Scientist: A lysine stands out among the leucines and isoleucines at this site on the DUF1232 domain-containing protein from Flavobacteriaceae.

The target sequence is: MNKYTGFDYSQLLEDNTSSYKGKHEIVITNAKHIFDLMIKILDDPELTLEYRKKLLSVIGYFILPKDLYPEDEYGAIGYVDDILASLKVIKEIEESPLVSPLDGLWNGKLPLDELLNRHYENLRNDYSDLFYELIEYLGLN

The starting minibinder, our first template, is: MRTKKQKKQIISLLRFLLDLVDKYIKEAREKIKENKENNDPDDDDEDEELEDDLEDLLEIKKMLKELRKIVLEEIEEEE

Predicted structure:
Amino acid sequence: MNKYTGFDYSQLLEDNTSSYKGKHEIVITNAKHIFDLMIKILDDPELTLEYRKKLLSVIGYFILPKDLYPEDEYGAIGYVDDILASLKVIKEIEESPLVSPLDGLWNGKLPLDELLNRHYENLRNDYSDLFYELIEYLGLN
Amino acid sequence: MRTKKQKKQIISLLRFLLDLVDKYIKEAREKIKENKENNDPDDDDEDEELEDDLEDLLEIKKMLKELRKIVLEEIEEEE
């Protein structure tokens, strides 16, 4: 059994986002939990290769050096694109009849349904140009 | 700028992801091999999709390996 699960990086996300105050606070402060959910979904042996690829691309994007929204200048806001890409993929998986329900894997600060169907949409609407550029860049259409 | 601790946290994640991608690649290759041995015409469309998926996984692996190299070099330069 592999002891290295990626949760060390999860602590990095919590350190960088959990104190954020401002617009979209509820979504941004859940960055750690969103990341943790993706790691747990990847552990599902029944997950389709399509979703495996999408999740890997999004997680890889989390760790890329980012010139557009450097954390030193933007703080927790620098994670908005990572969060949007993550939630886009998570919502696709949650709506798929081919994948197990995600509620049992989610341990965030609010119900997953509320995150995906209210707060994600609000964030996406505020950053819609960024969102569509990002989806094209990562091949998440 | 990321700290040395943060870079080590990223390396841990990259090692996990690379192991996982290798598992996915192995599974895809085994499925393609099984489909070819069965010579089932219904599998031809699945085989093309699996080959494309395998190519994508190999590109993802290449990207993750390059990122690991960069981060490891940054850690060594700070020591």
């Amino acid at each position: 059994m592999n002891k290295y699960t990626g949760f060390d990086y999860s602590q990095l996300l919590e350190d960088n986002t959990s104190s954020y105050k401002g617009k979209h606070e509820i979504v941004i402060t859940n960055a750690k939990h969103i990341f943790d959910l993706m790691i747990k979904i990847l552990d599902d042996p029944e997950l389709t290769l399509e979703y495996r690829k999408k999740l890997l691309s999004v997680i890889g994007y989390f760790i890329l050096p980012k010139d557009l929204y450097p954390e030193d200048e933007y703080g927790a806001i620098g994670y908005v694109d990572d969060i949007l890409a993550s939630l886009k993929v998570i919502k696709e998986i949650e709506e798929s009849p081919l994948v197990s329900p995600l509620d049992g894997l989610w341990n965030g600060k609010l119900p997953l349904d509320e995150l995906l169907n209210r707060h994600y949409e609000n964030l996406r609407n505020d950053y819609s140009d960024l969102f569509y550029e990002l989806i094209e860049y990562l091949g998440l259409n | 700028m990321r700290t040395k601790k943060q870079k080590k946290q990223i390396i841990s994640l990259l090692r996990f992801l690379l192991d996982l991608v290798d598992k996915y690649i192995k599974e895809a290759r085994e499925k393609i091999k099984e489909n070819k041995e069965n010579n089932d015409p219904d599998d031809d469309d699945e085989d093309e999709e699996l080959e494309d998926d395998l190519e994508d996984l190999l590109e993802i692996k290449k990207m993750l390996k390059e990122l690991r190299k960069i981060v490891l070099e940054e850690i060594e330069e700070e020591e």

How do they meet?

Colleague: Two binder helices cover a hydrophobic surface that includes target L56, I59 and I63, while binder acids pair with that lysine, K53, and its neighbor R52. All structures and effects on binding here are computed, with no experimental test behind them.

Scientist: What do the mutations D52S and D53I do in helix 2?

Colleague: The candidate scores level with the template, which stays. Binder I53 trades a salt bridge to target K53 for packing against L49, E50 and K53, perhaps an even exchange. Binder position 52 has no lasting contact either way.

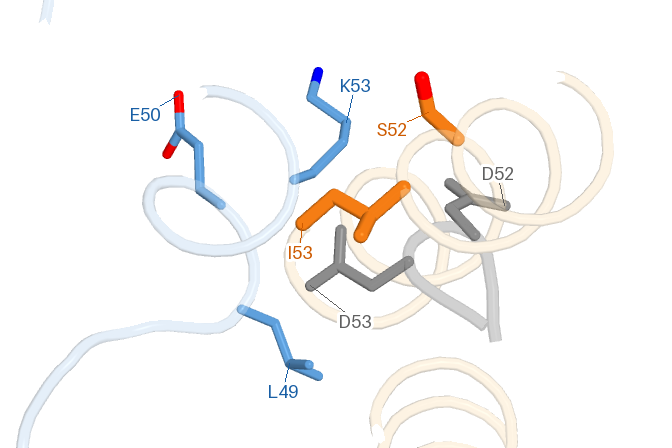
D53I and D52S near target L49, E50 and K53, with old side chains gray, new ones orange and target residues blue. Here and below, any dashes link polar atoms that lie close in one sampled model; the discussion ignores those that don't recur across predictions.

Scientist: And I10M, Y24L and A28V in helix 1, with L67D in helix 2?

Colleague: The prediction is about unchanged. Binder L24 loses the hydrogen bond to target L42's backbone, and binder D67 lets go of target I63. New packing of binder M63 against target S57 and G60 may compensate.

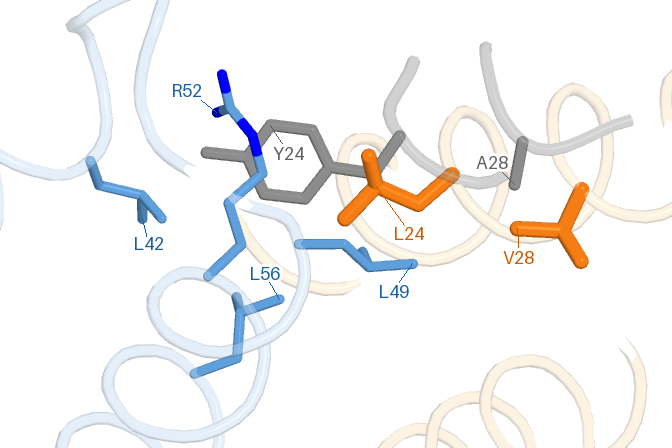
Y24L and A28V near target L42, L49, R52 and L56.

Scientist: What about Q6N, S12V, A28V and L57I?

Colleague: That candidate scores far below the template. Binder I57 only grazes target L49, where leucine packs, and binder R2 and Q9 lose their hydrogen bonds to the target backbone. No single mutation can be blamed.

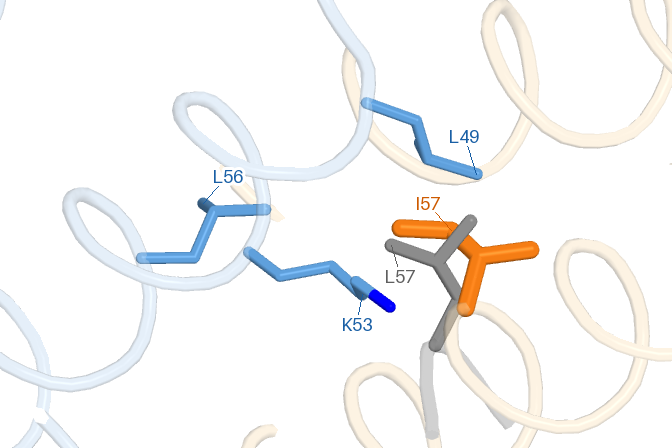
L57I near target L49, K53 and L56.

Scientist: Q9W with D53E?

Colleague: It comes out behind in the prediction. Binder E53 keeps the salt bridge to target K53, but W9 in helix 1 drops glutamine's hydrogen bond to target D8's backbone, a possible cost.

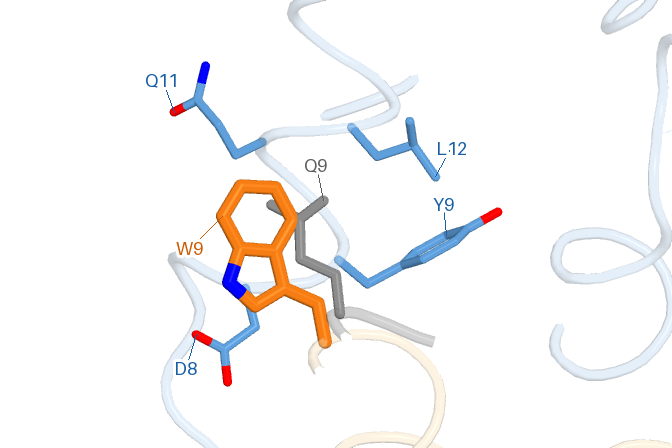
Q9W near target D8, Q11 and L12.

Scientist: L67Y and L72E, late in helix 2?

Colleague: The pair scores below the template. Binder Y67 holds target L64 but loses I63, which may weaken hydrophobic packing. Neither residue at binder position 72 steadily touches the target.

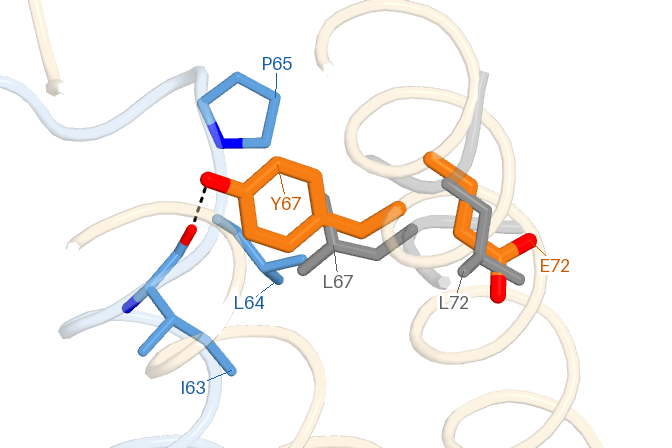
L67Y and L72E, with target I63, L64 and P65.

Scientist: M1S in the opening loop, with F16V in helix 1?

Colleague: This comes out far behind, with no reliably modeled complex. The template's F16 rests against target Y4 and I39, but there are no trustworthy new contacts to explain the drop.

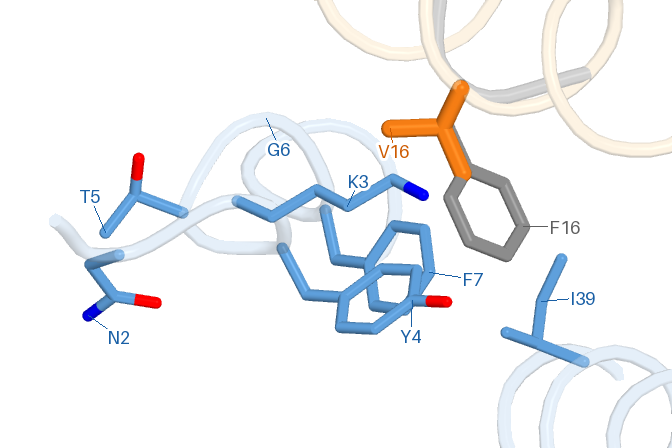
F16V, with target Y4 and I39.

Scientist: How about Q9V and F16D?

Colleague: They roughly tie with the template. Binder V9 loses its hydrogen bond but adds packing against target Y9. Binder D16 leaves target Y4 and I39 for T5 and a hydrogen bond to G6's backbone, so a ring seems dispensable here.

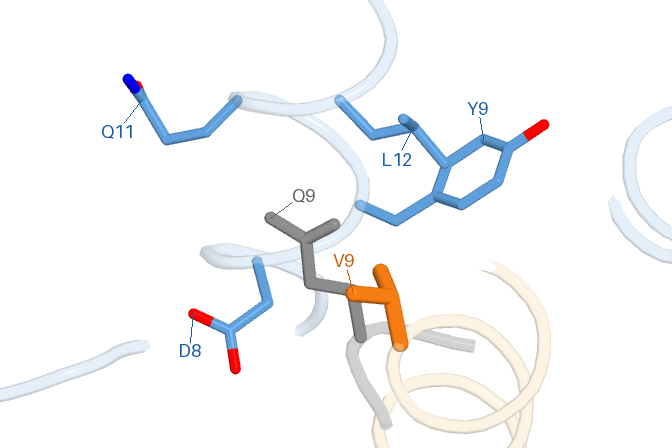
Q9V near target D8, Y9 and L12.

Scientist: R2H, F16Y, E27Q and L57P?

Colleague: The candidate scores far below, and its placement is uncertain. Proline may disrupt helix 2, and binder Q27 lacks the charge that pairs with target R52, though both explanations are inferences.

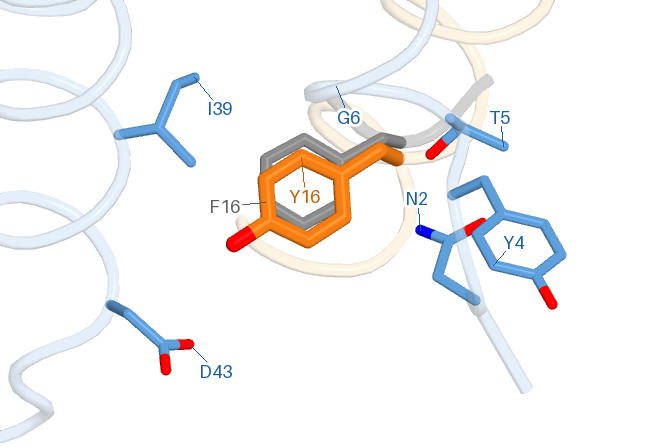
F16Y, with target Y4, I39 and D43.

Scientist: E27D in helix 1, with M63E, L64F and E66D in helix 2?

Colleague: This comes out ahead in the prediction and becomes the template. Binder F64 reaches target L56, whereas leucine has no stable contact. The larger hydrophobic group may outweigh the salt bridge to target R52 lost with E27D, but it isn't tested alone. Binder E63 and D66 make no lasting contact.

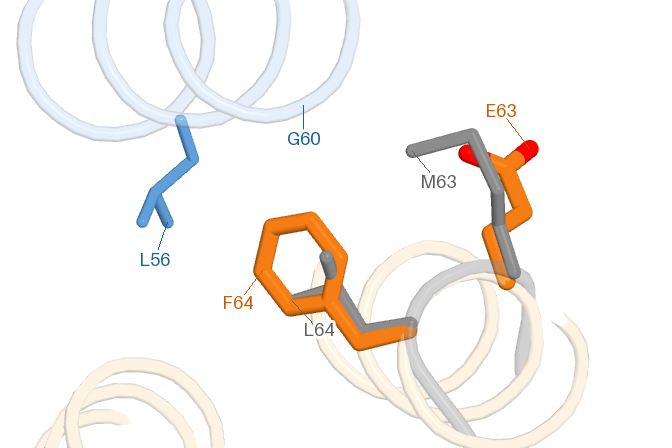
L64F and M63E near target L56 and G60.

Scientist: On that template, F16P and D53P?

Colleague: They score far below, without a dependable pose. The template's residues contact target I39 and K53, respectively, and a proline in each helix probably disturbs the backbone hydrogen bonding.

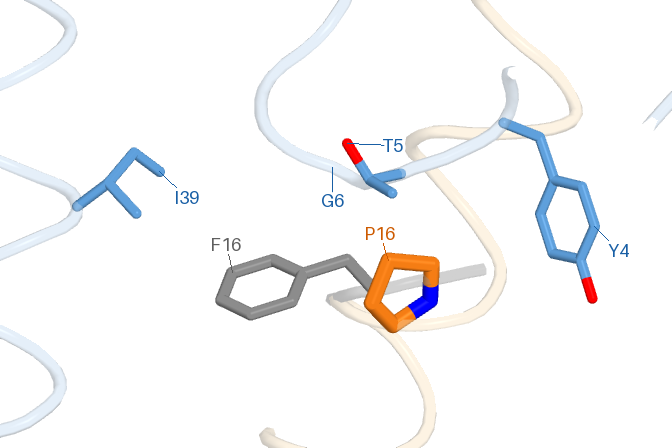
F16P, with target Y4 and I39.

Scientist: F16W and L17N, side by side in helix 1?

Colleague: The prediction puts them far behind. Binder W16 adds packing against target T5 and L42, but N17 only brushes target I59, where leucine sits firmly. A polar amide likely suits this greasy patch poorly.

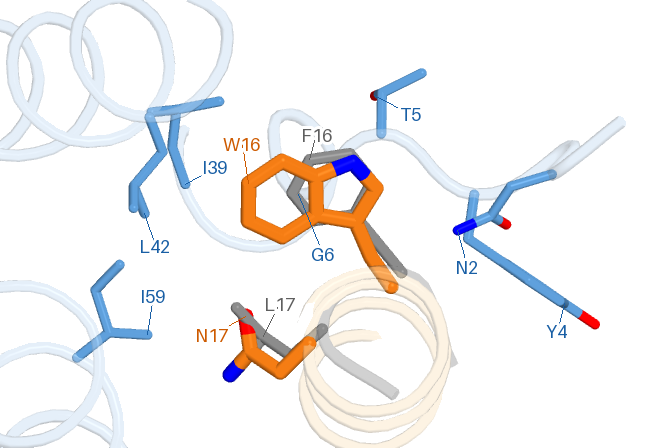
F16W and L17N near target T5, I39, L42 and I59.

Scientist: R15K, L17F, D56E and L67R?

Colleague: That set scores far below the template. Binder F17 gains packing and E56 keeps its salt bridge to target K53. However, binder R67 loses target I63, and binder R2 and Q9 lose their bonds to the target backbone, which may matter more.

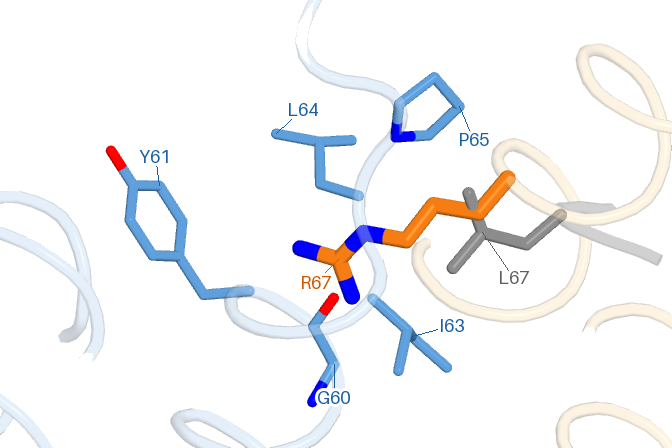
L67R near target I63, L64 and P65.

Scientist: What about F16V together with L67Y?

Colleague: This candidate scores above the template and replaces it. Binder V16 gives up target I39, while Y67 hydrogen bonds to target I63's backbone and lies against L64 and P65. Binder K8 and I11 now meet target Y4. Both mutations appear in earlier losing candidates, so their effects seem to depend on the surrounding sequence.

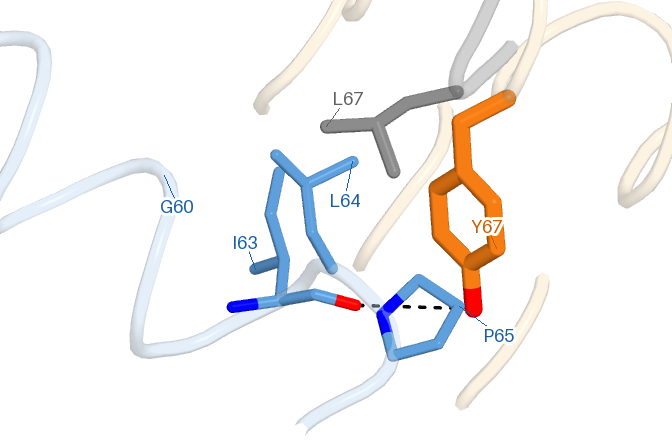
L67Y near target I63, L64 and P65.

Scientist: R2Q in the loop, with D56N in helix 2?

Colleague: They come out far behind. Binder Q2 loses arginine's hydrogen bonds to the backbone of target F62 and I63. Binder N56 still touches target K53 but, being neutral, forms no salt bridge. Either loss could be responsible.

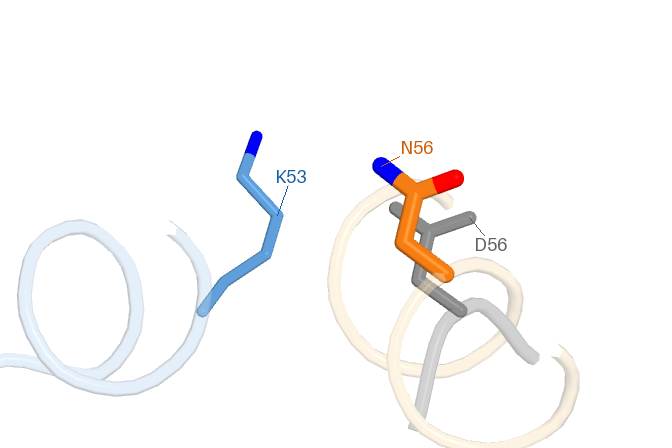
D56N beside target K53.

Scientist: R15K and V21A in helix 1?

Colleague: The pair comes out ahead, giving a new template. Local contacts don't explain it: binder K15 loses a hydrogen bond to target M1, and A21 scarcely reaches target L56. The benefit may lie elsewhere, as binder R2 gains a salt bridge to target E71, binder S12 bonds to target N2, and binder L13 regains target I59.

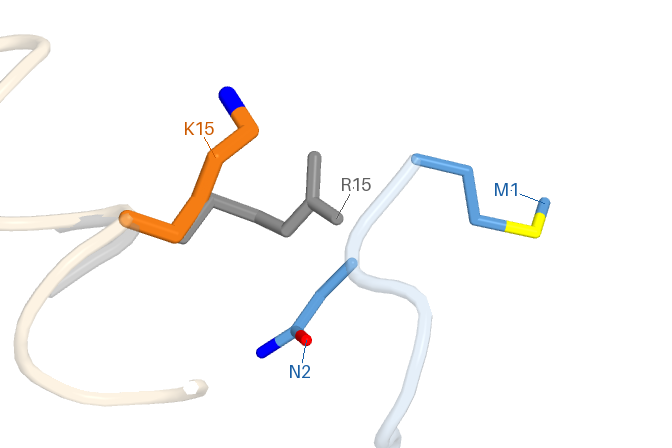
R15K near target M1 and N2.

Scientist: R2Y, Y24L, D27R and D56N?

Colleague: Together they score far below the template. The binder loses its salt bridges from positions 2, 27 and 56, along with Y24's bond to target L42's backbone. Binder R27 also puts a positive charge beside target R52, probably repelling it.

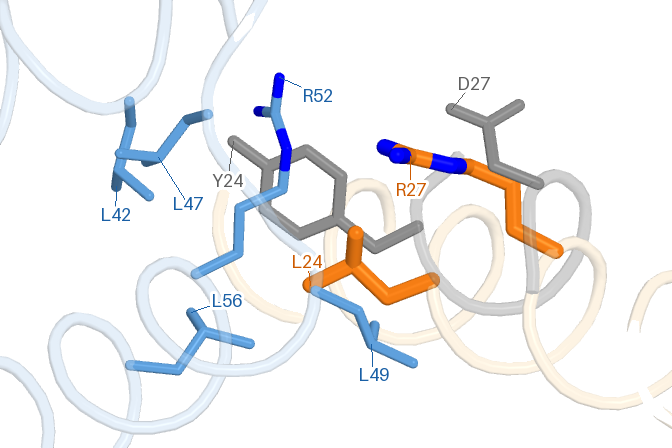
Y24L and D27R near target L42, L49, R52 and L56.

Scientist: M1N, Q9V, L17I and A28W?

Colleague: That candidate falls far behind in the prediction. Binder I17 and W28 keep the existing partners, target I59 and L49. Hydrogen bonds from binder positions 1 and 9 to target D72 and D8 disappear, as does binder R2's bridge to target E71, suggesting a loosened N-terminal end.

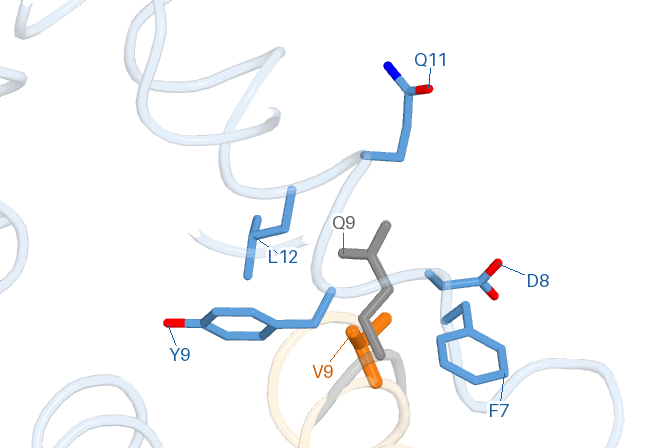
Q9V near target F7, D8, Y9 and L12.

Scientist: R2V, K8F, D56Q and Y67T?

Colleague: They score far below. Binder V2 and F8 make no stable contacts, and T67 merely skims target L64. Binder Q56 offers target K53 a hydrogen bond in place of a salt bridge. The damage may be spread across both helices and the loop.

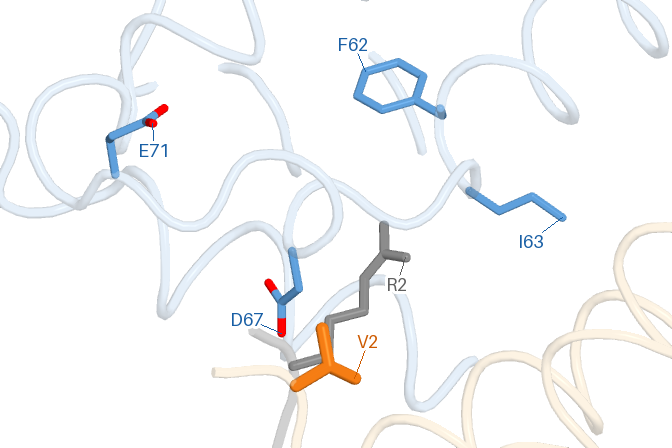
R2V near target F62, I63 and E71.

Scientist: D56L and E63F in helix 2?

Colleague: This comes out far behind the template. Binder F63 adds packing against target G60 and L64, but binder L56 cannot pair with the charge of target K53, and binder R2 loses target E71. The extra hydrophobic contact apparently fails to repay those losses.

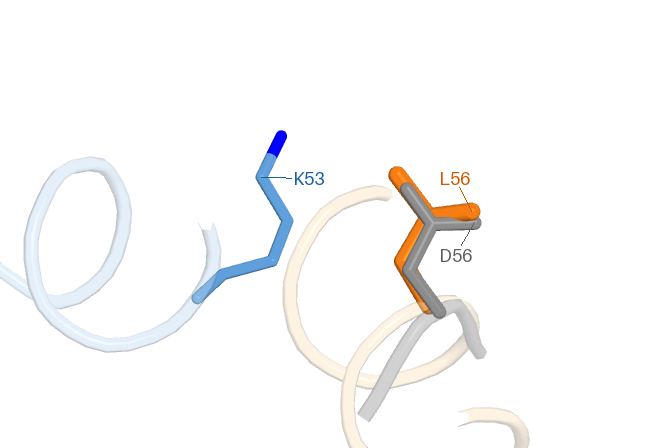
D56L beside target K53.

Scientist: Which design is best overall?

Colleague: The template carrying R15K, F16V, V21A, E27D, M63E, L64F, E66D and L67Y. It scores far above the start, and its interface is confidently predicted.

Its sequence is: MRTKKQKKQIISLLKVLLDLADKYIKDAREKIKENKENNDPDDDDEDEELEDDLEDLLEIKKEFKDYRKIVLEEIEEEE

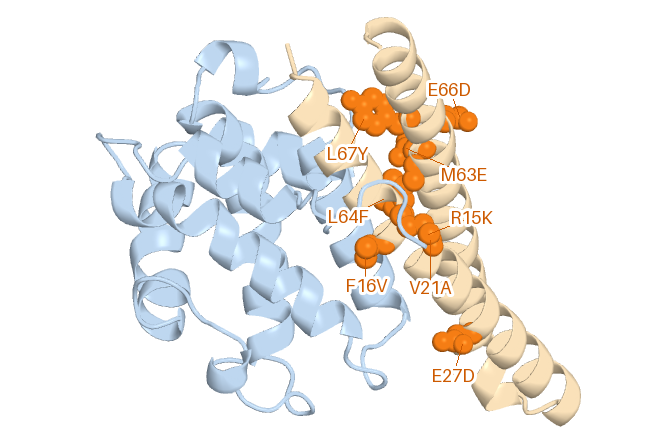
The final complex, with the target pale blue, the binder pale orange and side chains changed from the start as orange spheres.

Scientist: So what does this target want from a binder?

Colleague: The predictions favor a hydrophobic center, with binder I10, L13, L14 and L17 covering target Y9, F35, I59 and I63. Aromatic residues extend it: binder F64 and Y67 lie along target L56, G60, L64 and P65, and binder Y24 bonds to target L42's backbone. Binder positions 16 and 21 can be small in this setting.

Around that center, they favor binder R2 for target E71 and the F62 and I63 backbone, binder Q9 for target D8's backbone, and acids at binder 27, 53 and 56 facing target R52 and K53. They disfavor helix prolines, a polar residue at binder 17 and a positive charge beside target R52. Every candidate replacing binder R2, L17 or D56 scores far below its template, though always with other mutations alongside, so the importance of each remains an inference.